# Shaping a minibinder for an OmpH family protein

The target is an OmpH family outer membrane protein: MKQLKSLLIATVMFLGISGMNAQSKTAHIDVQQLLSKMPEMTAAKAQLETLSKTLDAEYSKMVTEYQTKMKKYESEAQTAGDAENEKRAKEMQDMGQRIQQYRDNAQKQISDKETEIVKPIMEKAKAAVIKVARAKGFQYVMDSSALILADGPNLFEDVKKELKF

The starting design is a minibinder of 65 residues: DFIKYLFKNEPALIKSILEDRLEAAKKGGSNEEVVETLETIIAAIDDNDEELFEEAMKEFISLAQ

The predicted pose of the binder on its target:
């Protein structure tokens, strides 16, 4: 199990203190829920799905060619002789290395594309949350998913209205 | 023997491809014989068992016709 590198570092520990001048005013919002309902995120997911399908199709084609050649070389193995069989096995090794390199590159392409597309959406969401929170006088906004209890003000509907979706 | 040379030359690459194939076969509802044969090949690689690898790989190639 990997250690938590989540929002714990960015989460503000709130200790309620009775008294007007000592009390922090806090709100919460479910950031994952907000992002998932933003129209830009729906479009981003569709774009990533299209890229993923394109990369998967090429990977599947490479694996099919590998398997077809494997079948051919096995069917011919008895008549090809040791030297040819060893050469063919090395060819299959080279093909396997290219398939693995393609898969690694495809994973990186998806990750890079996700970062490129999602980052501005997250920044838009964050700016809207900050704007709404300041207008309402909140000093801290916590992610609802990080709270054991979230009875305080929920900014979701106000932020949704601010983002106009 | 072609399959014996495959086992000699970096079977970890073959294992990686077969693991992806196995996952696809389970999701696609392939028959149980195909799934079992793939699992046997992967186990043979893990156990460094050349004779089992050869037998299971030949069976897998036959099933893929």
């Amino acid at each position: 199990m990997k250690q938590l590198k989540s929002l714990l570092i960015a989460t503000v520990m709130f200790l309620g203190i009775s008294g007007m001048n000592a009390q922090s005013k806090t709100a919460h919002i479910d950031v994952q829920q907000l992002l998932s309902k933003m129209p830009e995120m729906t479009a981003a997911k569709a774009q990533l799905e299209t890229l993923s399908k394109t990369l998967d199709a090429e990977y599947s084609k490479m694996v099919t060619e590998y398997q077809t050649k494997m079948k051919k070389y096995e069917s011919e193995a008895q008549t090809a002789g040791d030297a040819e069989n060893e050469k063919r096995a090395k060819e299959m090794q080279d093909m396997g290395q290219r398939i693995q390199q393609y898969r690694d590159n495809a994973q990186k392409q998806i990750s890079d594309k996700e970062t490129e597309i999602v980052k501005p959406i997250m920044e838009k969401a964050k700016a809207a949350v900050i704007k709404v929170a300041r207008a309402k006088g909140f000093q801290y906004v916590m992610d609802s998913s990080a709270l054991i209890l979230a009875d305080g003000p929920n900014l979701f509907e106000d932020v949704k209205k601010e983002l106009k979706f | 023997d072609f399959i014996k040379y495959l086992f000699k030359n970096e079977p970890a690459l073959i294992k990686s491809i077969l693991e992806d194939r196995l996952e696809a076969a389970k999701k696609g509802g392939s028959n149980e014989e195909v799934v079992e044969t793939l699992e046997t090949i992967i186990a043979a690689i893990d156990d460094n068992d050349e004779e089992l690898f050869e037998e299971a790989m030949k069976e897998f190639i036959s099933l893929a016709q």

The site lies on target helices, where nonpolar side chains such as V63, M70, M92 and I99 sit among polar and charged ones. Acidic E74, D82 and E86 mark one end, and Y59 and R103 the other. The binder faces this surface with helices 1, 2 and 4.

All structures and binding outcomes here are computed, not measured. Each design is made from, and compared with, the best so far, called the working design.

## Helices 1 and 4 at the acidic end

Do Y5W and A64G give this binder better affinity than the starting design has?

No, predicted affinity is far poorer, and both edits are dropped. Y5, on helix 1, lies against target D82, N85 and E86, while loop residue A64 only grazes target K71. The edited binder cannot be placed reliably. Tryptophan's bulk or glycine's flexibility could be responsible.

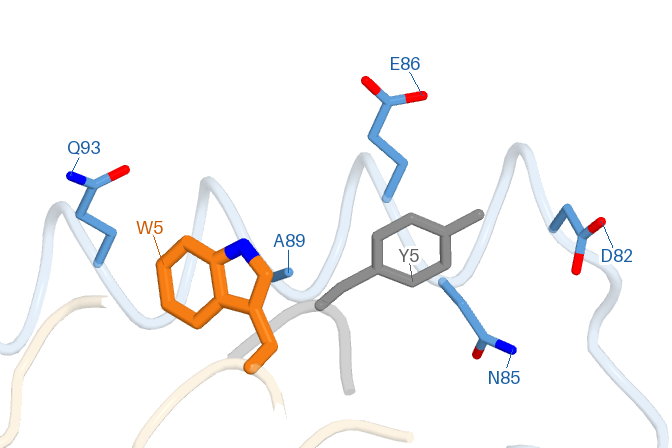
Y5W near target D82, N85 and E86, with the old side chain gray, the new one orange and target residues blue, as in all close-ups. These views use one predicted model apiece and draw its polar contacts as dashes; a bond that most other predictions lack is treated as absent in the text.

How do I3V, S16A, K58Y and Q65S change binding?

They sharply erode predicted binding and are discarded. In the working design, I3 and K58 rest against target E74, S16 hydrogen-bonds to target R103, and Q65 brushes target K71. Alanine cannot make that hydrogen bond, but with no dependable model of the new complex, the blame cannot be assigned.

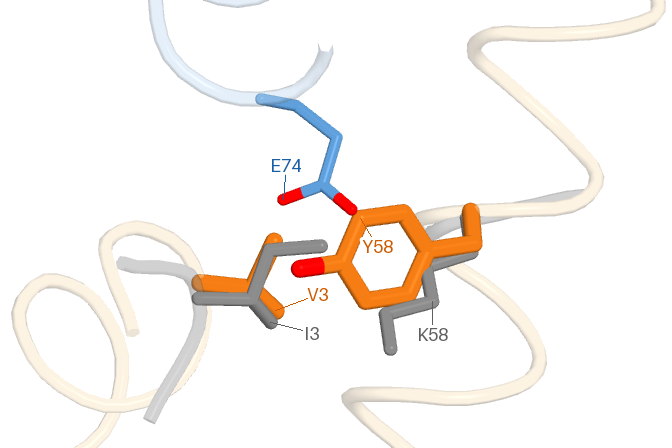
K58Y and I3V beside target E74, with the variant laid onto the earlier design's pose.

## Position 20 on helix 2

Does binding survive D20E intact?

No, it is predicted to weaken greatly, so D20 stays. This aspartate lies against target Y59, hydrogen-bonds to it and forms a salt bridge with target R103. Glutamate keeps the charge and adds just a methylene group, yet no convincing complex emerges.

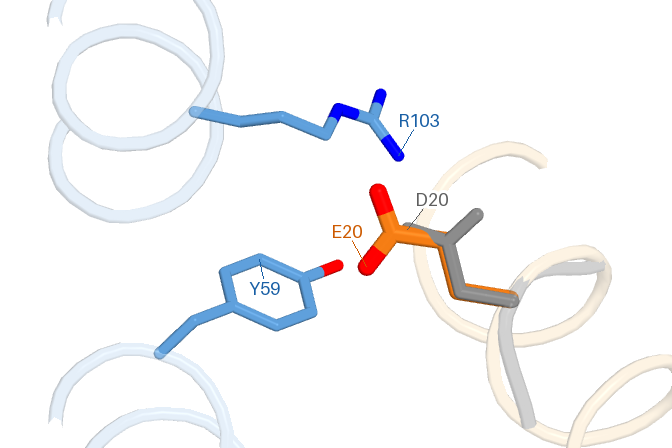
D20E near target Y59 and R103, overlaid on the earlier design's pose.

What binding outcome is expected from I3L together with D20E?

Binding is likely comparable to that of the working design, which is retained. L3 meets target E74 as isoleucine does, and E20 keeps the bonds to target Y59 and R103. Binder S16 loses its hydrogen bond to target R103, and I17 its contact with target I99. Glutamate can therefore fit here, although the contacts do not explain why I3L offsets its cost.

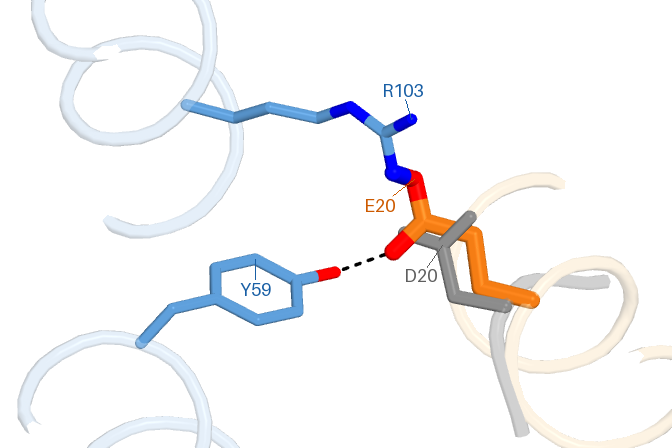
D20E with target Y59 and R103.

## Helix 1 and the following loop

Do F2D and E10R raise affinity above that of the working design?

No, computed affinity is much poorer, and neither edit is kept. F2 nestles among target M70, Y73, E74, N85, R88, A89 and M92, and loop residue E10 hydrogen-bonds to target Q93. The variant has no trustworthy placement. Putting a charge in the ring's pocket and reversing the loop's charge could each do harm.

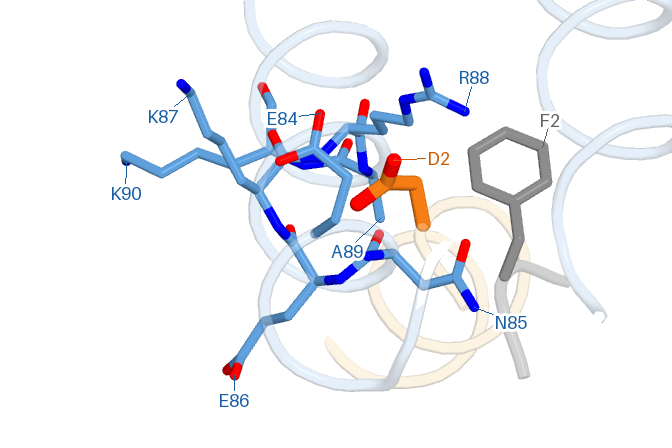
F2D near target N85, R88 and A89, superimposed on the earlier design's pose.

What does E10T alone do to binding?

It severely erodes modelled binding, so E10 remains. Threonine is shorter and uncharged, and may be unable to reach target Q93 as glutamate does. This is tentative, since the variant's position on the target is unresolved.

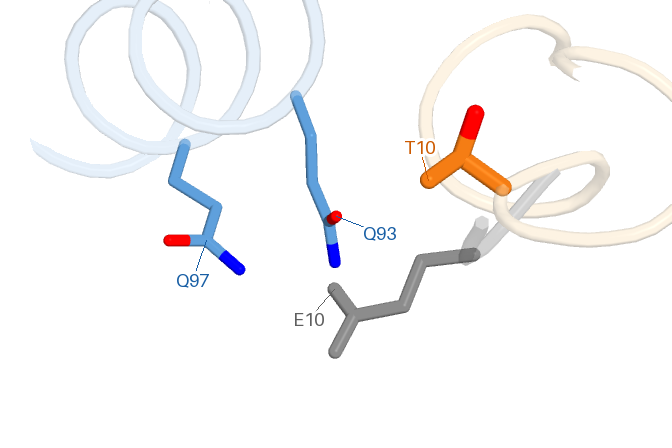
E10T beside target Q93 and Q97.

## The face of helix 2

Does binding hold up under D20Y and R21Q?

Yes, and it is predicted to improve, so both edits enter the working design. Y20 gives up aspartate's hydrogen bond and salt bridge to lie across target Y59, S60 and V63. Q21 settles against target V63 and Q67, where arginine only skims Q67. Binder I14 gains contact with target Y66, and I17 with target V63.

Broader packing plausibly outweighs the lost polar bonds, though neither edit can be credited alone. The hydrogen bonds from E10 to target Q93 and S16 to target R103 also disappear, so losing the Q93 bond is an incomplete explanation for E10T.

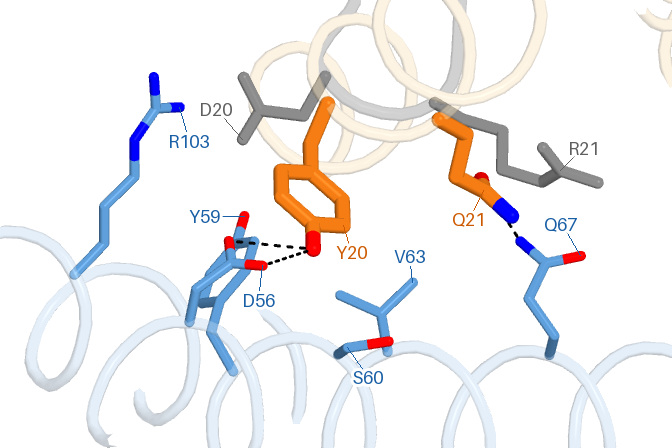
D20Y and R21Q among target Y59, S60, V63, Q67 and R103.

Do D1L and L13Y give better affinity than the working design has?

No, predicted affinity is poorer, and both are set aside. Each replaces glancing contacts with fuller ones: L1 with target A77 and Q78, and Y13 with target G96, Q97 and Q100. Helix 1 also gains hydrogen bonds to target E74 and D82. However, binder F2, I14 and K58 lose their packing with target N85, Y66 and E74, respectively. The new side chains may shift the binder out of a better fit.

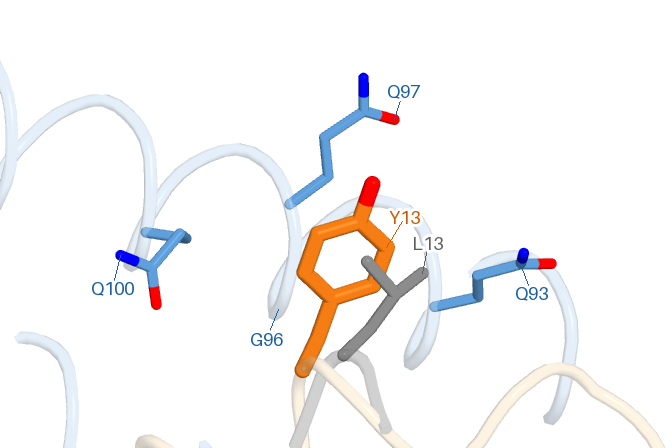
L13Y beside target Q93, G96, Q97 and Q100.

What is the expected effect of Y20E, I45V, K58E and F60M?

Binding is likely much impaired, and none is carried forward. The edits remove the Y20 ring from target Y59, S60 and V63, remove the F60 ring from target Q67, and put an acid where K58 meets target E74. I45, on helix 3, has no consistent target contact. Lost packing and charge repulsion are both plausible, but there is no reliable complex to check.

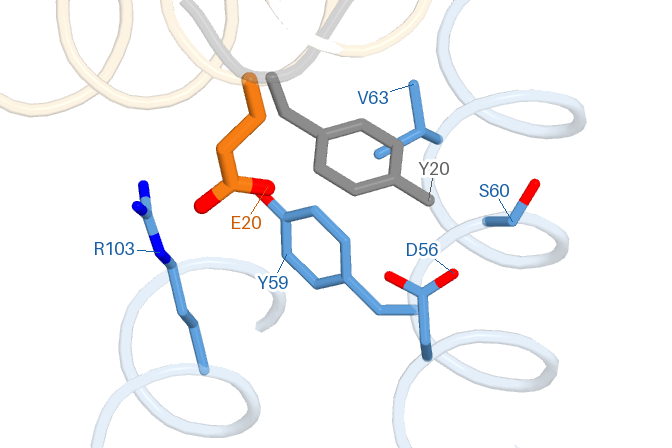
Y20E near target Y59, S60 and V63, laid onto the earlier design's pose.

## The pocket and acidic patch around helix 1

Does binding survive F2Y and S16F intact?

No, computed binding weakens drastically, and the working design stands. Tyrosine adds a hydroxyl to the ring lodged by target Y73, A89 and M92. Phenylalanine replaces a small serine that now hydrogen-bonds to target Q100. Either might crowd the interface, though the variant yields no credible bound structure.

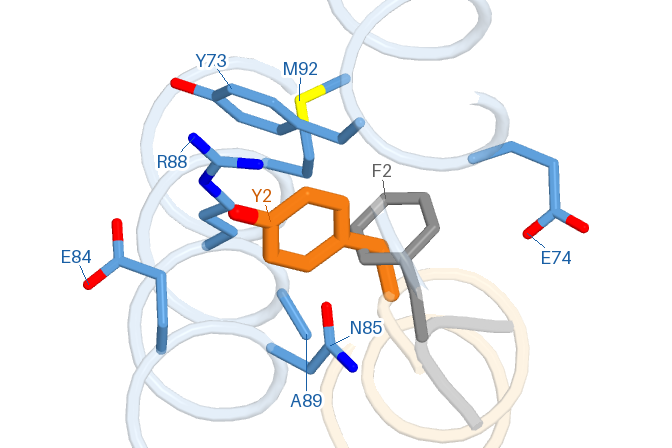
F2Y near target Y73, R88, A89 and M92, overlaid on the earlier design's pose.

Is affinity higher with F2D and I17L?

No, it is predicted to be far lower, and both are dropped. Aspartate again replaces the pocket's ring, while leucine changes the branching of a side chain lying against target V63, Y66 and I99. No firm placement results, and the effect of I17L cannot be separated out.

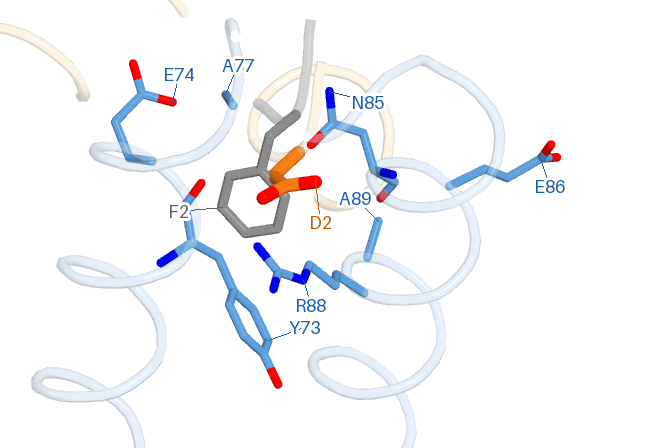
F2D near target Y73, E74, N85 and A89, set onto the earlier design's pose.

How does F2D by itself change binding?

It erodes predicted binding profoundly and is rejected. Even without a second edit, the binder finds no dependable position. A short, charged side chain probably cannot replace the ring against target M70, Y73 and M92, and target E74 may repel it. This edit could suffice to explain both earlier designs containing it.

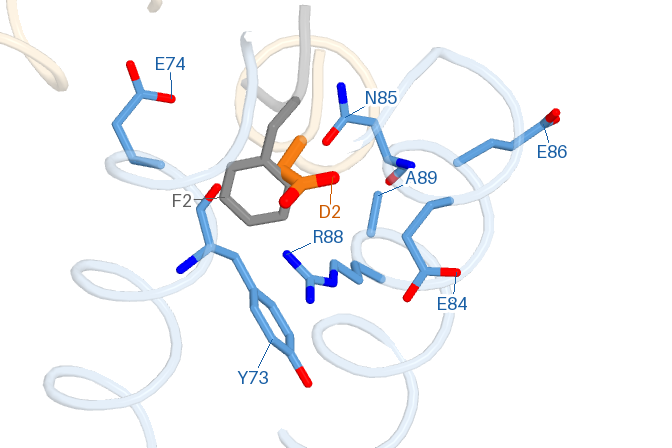
F2D alone, superimposed on the earlier design's pose beside target Y73, E74 and R88.

Does binding withstand Y5K?

Yes, and modelled binding improves, so K5 joins the working design. Lysine keeps tyrosine's packing with target N85 and E86 and forms a salt bridge with target D82. A positive charge appears to suit this acidic patch better than an aromatic ring. Binder N9 also gains a hydrogen bond to the backbone of target A89, and L13 settles onto target G96 and Q100, while I14 loses its packing with target Y66.

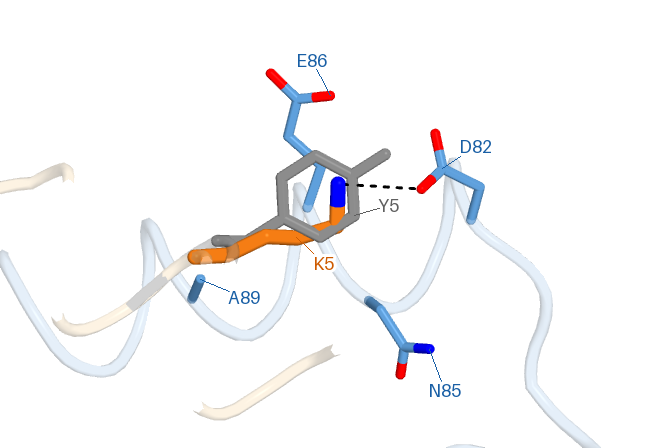
Y5K beside target D82, N85 and E86.

How is F2I expected to compare with the working design?

Binding is likely impaired, so F2 stays. Isoleucine still reaches target Y73, N85 and R88, but misses E74, A89 and M92. Binder K5 loses its salt bridge and N9 its hydrogen bond, although E10 regains its bond to target Q93. Hydrophobicity alone seems insufficient without the ring's size and shape.

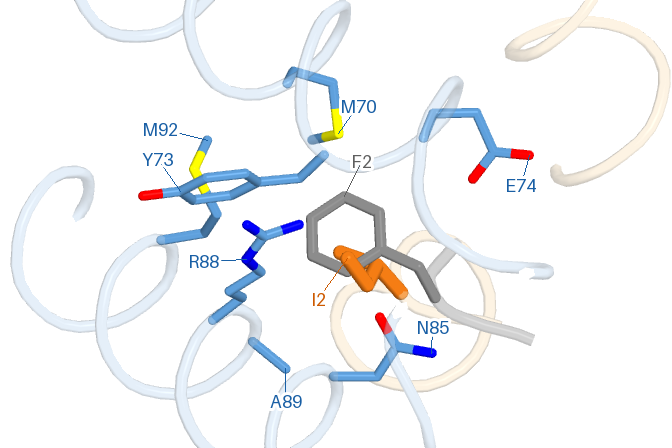
F2I among target Y73, N85, R88, A89 and M92.

Does F2I paired with L13M give better affinity than the working design has?

No, computed affinity is poorer, and neither is adopted. I2 retains only target Y73 and A89 from the ring's contacts. M13 keeps target G96 and Q97 but loses Q100, and the K5 salt bridge again disappears. An underfilled pocket would account for both F2I designs.

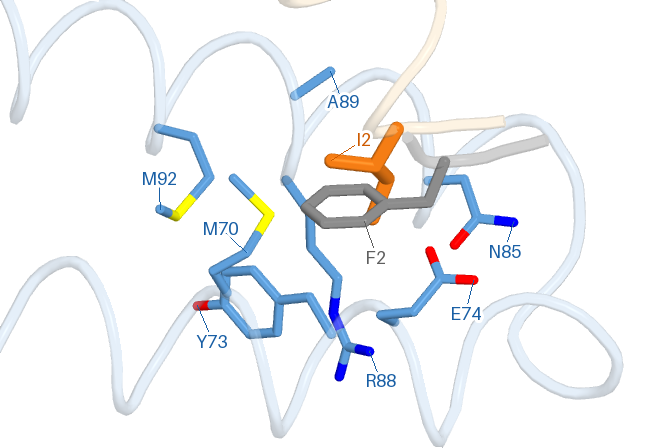
F2I with target M70, Y73, A89 and M92.

## Helix 4 and the neighbouring helices

How do N31D and I61L affect binding?

They boost predicted binding, and both pass into the working design. Loop position 31 makes no lasting target contact before or after. On helix 4, L61 lies against target M70, K71 and E74, just as isoleucine does. The contacts explain neither the gain nor which edit supplies it.

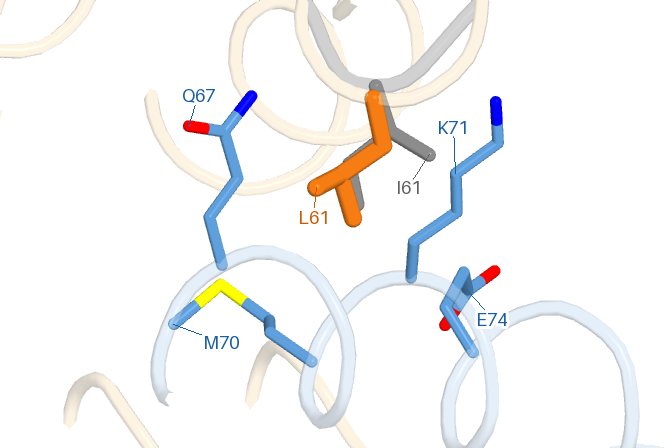
I61L beside target M70, K71 and E74.

Does binding remain intact after K5R and L61D?

No, it is predicted to weaken severely, and both are discarded. K5 now forms salt bridges with target D82 and E86, and arginine preserves its charge. L61D places an acid by target M70 and E74, making it the likelier culprit on chemical grounds. That remains an inference, as the edits come together and the bound arrangement is uncertain.

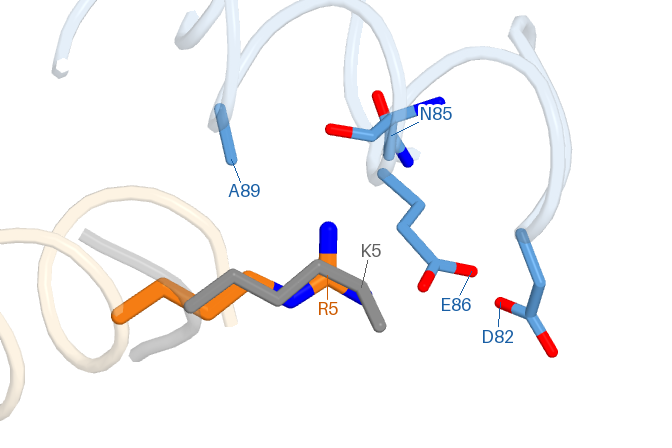
K5R near target D82, N85 and E86.

What outcome is expected from I3L, L6V, I14V and S16L?

Binding is likely improved, and all are carried forward. L3 still meets target E74, V6 still lies against target M70, A89 and M92, and V14 only brushes target Y66, as before. L16 exchanges serine's hydrogen bond to target Q100 for packing along Q100 and R103, whose methylene groups can support a nonpolar neighbour. This may help, but no edit is isolated.

Elsewhere, binder L13 gains contact with target Q93 and M57 leaves target M70. The salt bridges from K5 to target E86 and K58 to target E74 are lost.

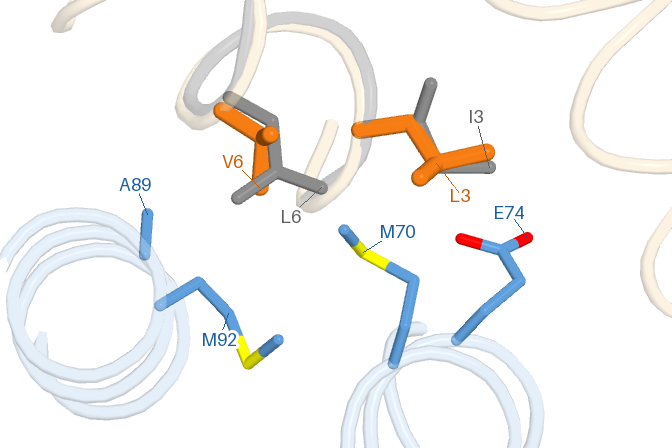
L6V and I3L with target M70, E74, A89 and M92.

Do L3I, V6L, V14I and Y20D give better affinity than the working design has?

No, predicted affinity is poorer, and the working design is unchanged. Positions 3, 6 and 14 keep their partners. D20 recovers its bonds to target Y59 and R103, but forfeits tyrosine's packing with target S60 and V63 and its hydrogen bond to target D56. Binder M57 regains target M70, while L13 loses target Q93. The missing ring is a plausible cause, though the other edits may contribute.

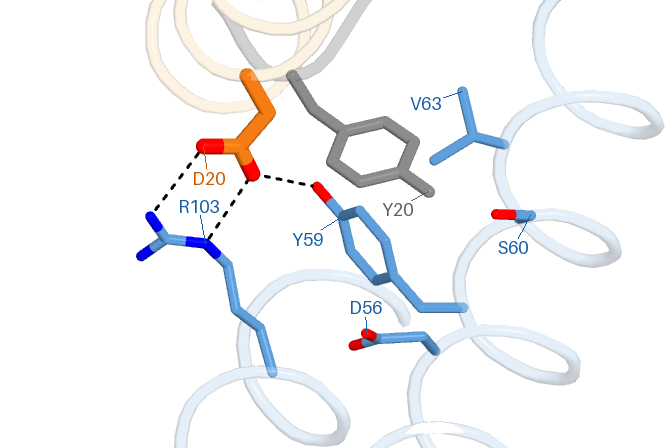
Y20D among target D56, Y59, S60, V63 and R103.

## The whole interface

The best design overall is: DFLKKVFKNEPALVKLILEYQLEAAKKGGSDEEVVETLETIIAAIDDNDEELFEEAMKEFLSLAQ

It carries I3L, Y5K, L6V, I14V, S16L, D20Y, R21Q, N31D and I61L. Its interface is modelled with confidence, and its predicted binding is far better than the starting design's.

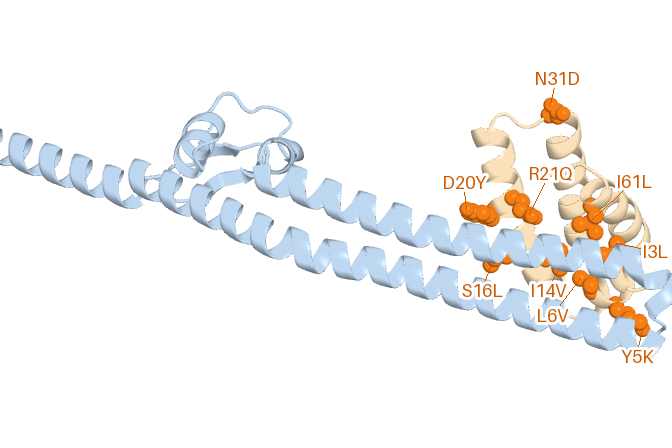
The final complex, with the target pale blue, the binder pale orange and side chains that differ from the start as orange spheres.

The clearest preferences, each supported by single edits, lie in and just after binder helix 1. The predictions favor phenylalanine at 2 for the pocket around target Y73, A89 and M92, and lysine at 5 facing target D82. They also favor glutamate over threonine at 10, near target Q93 and Q97.

Support elsewhere comes from combined edits and modelled contacts. The favored design places aliphatic side chains at 6 and 61 against target M70, at 13 and 16 along target Q100, and at 17 against target V63, Y66 and I99. Tyrosine at 20 and glutamine at 21 cover the surface around target Y59, V63 and Q67 while also supplying hydrogen bonds.

The predictions argue against shrinking F2 or making it acidic. Less directly, they disfavor acids at binder 58 and 61 near target E74, and an acid in place of Y20. Extra contacts at one spot do not guarantee a predicted gain, so each edit is best judged by the fit of the whole interface.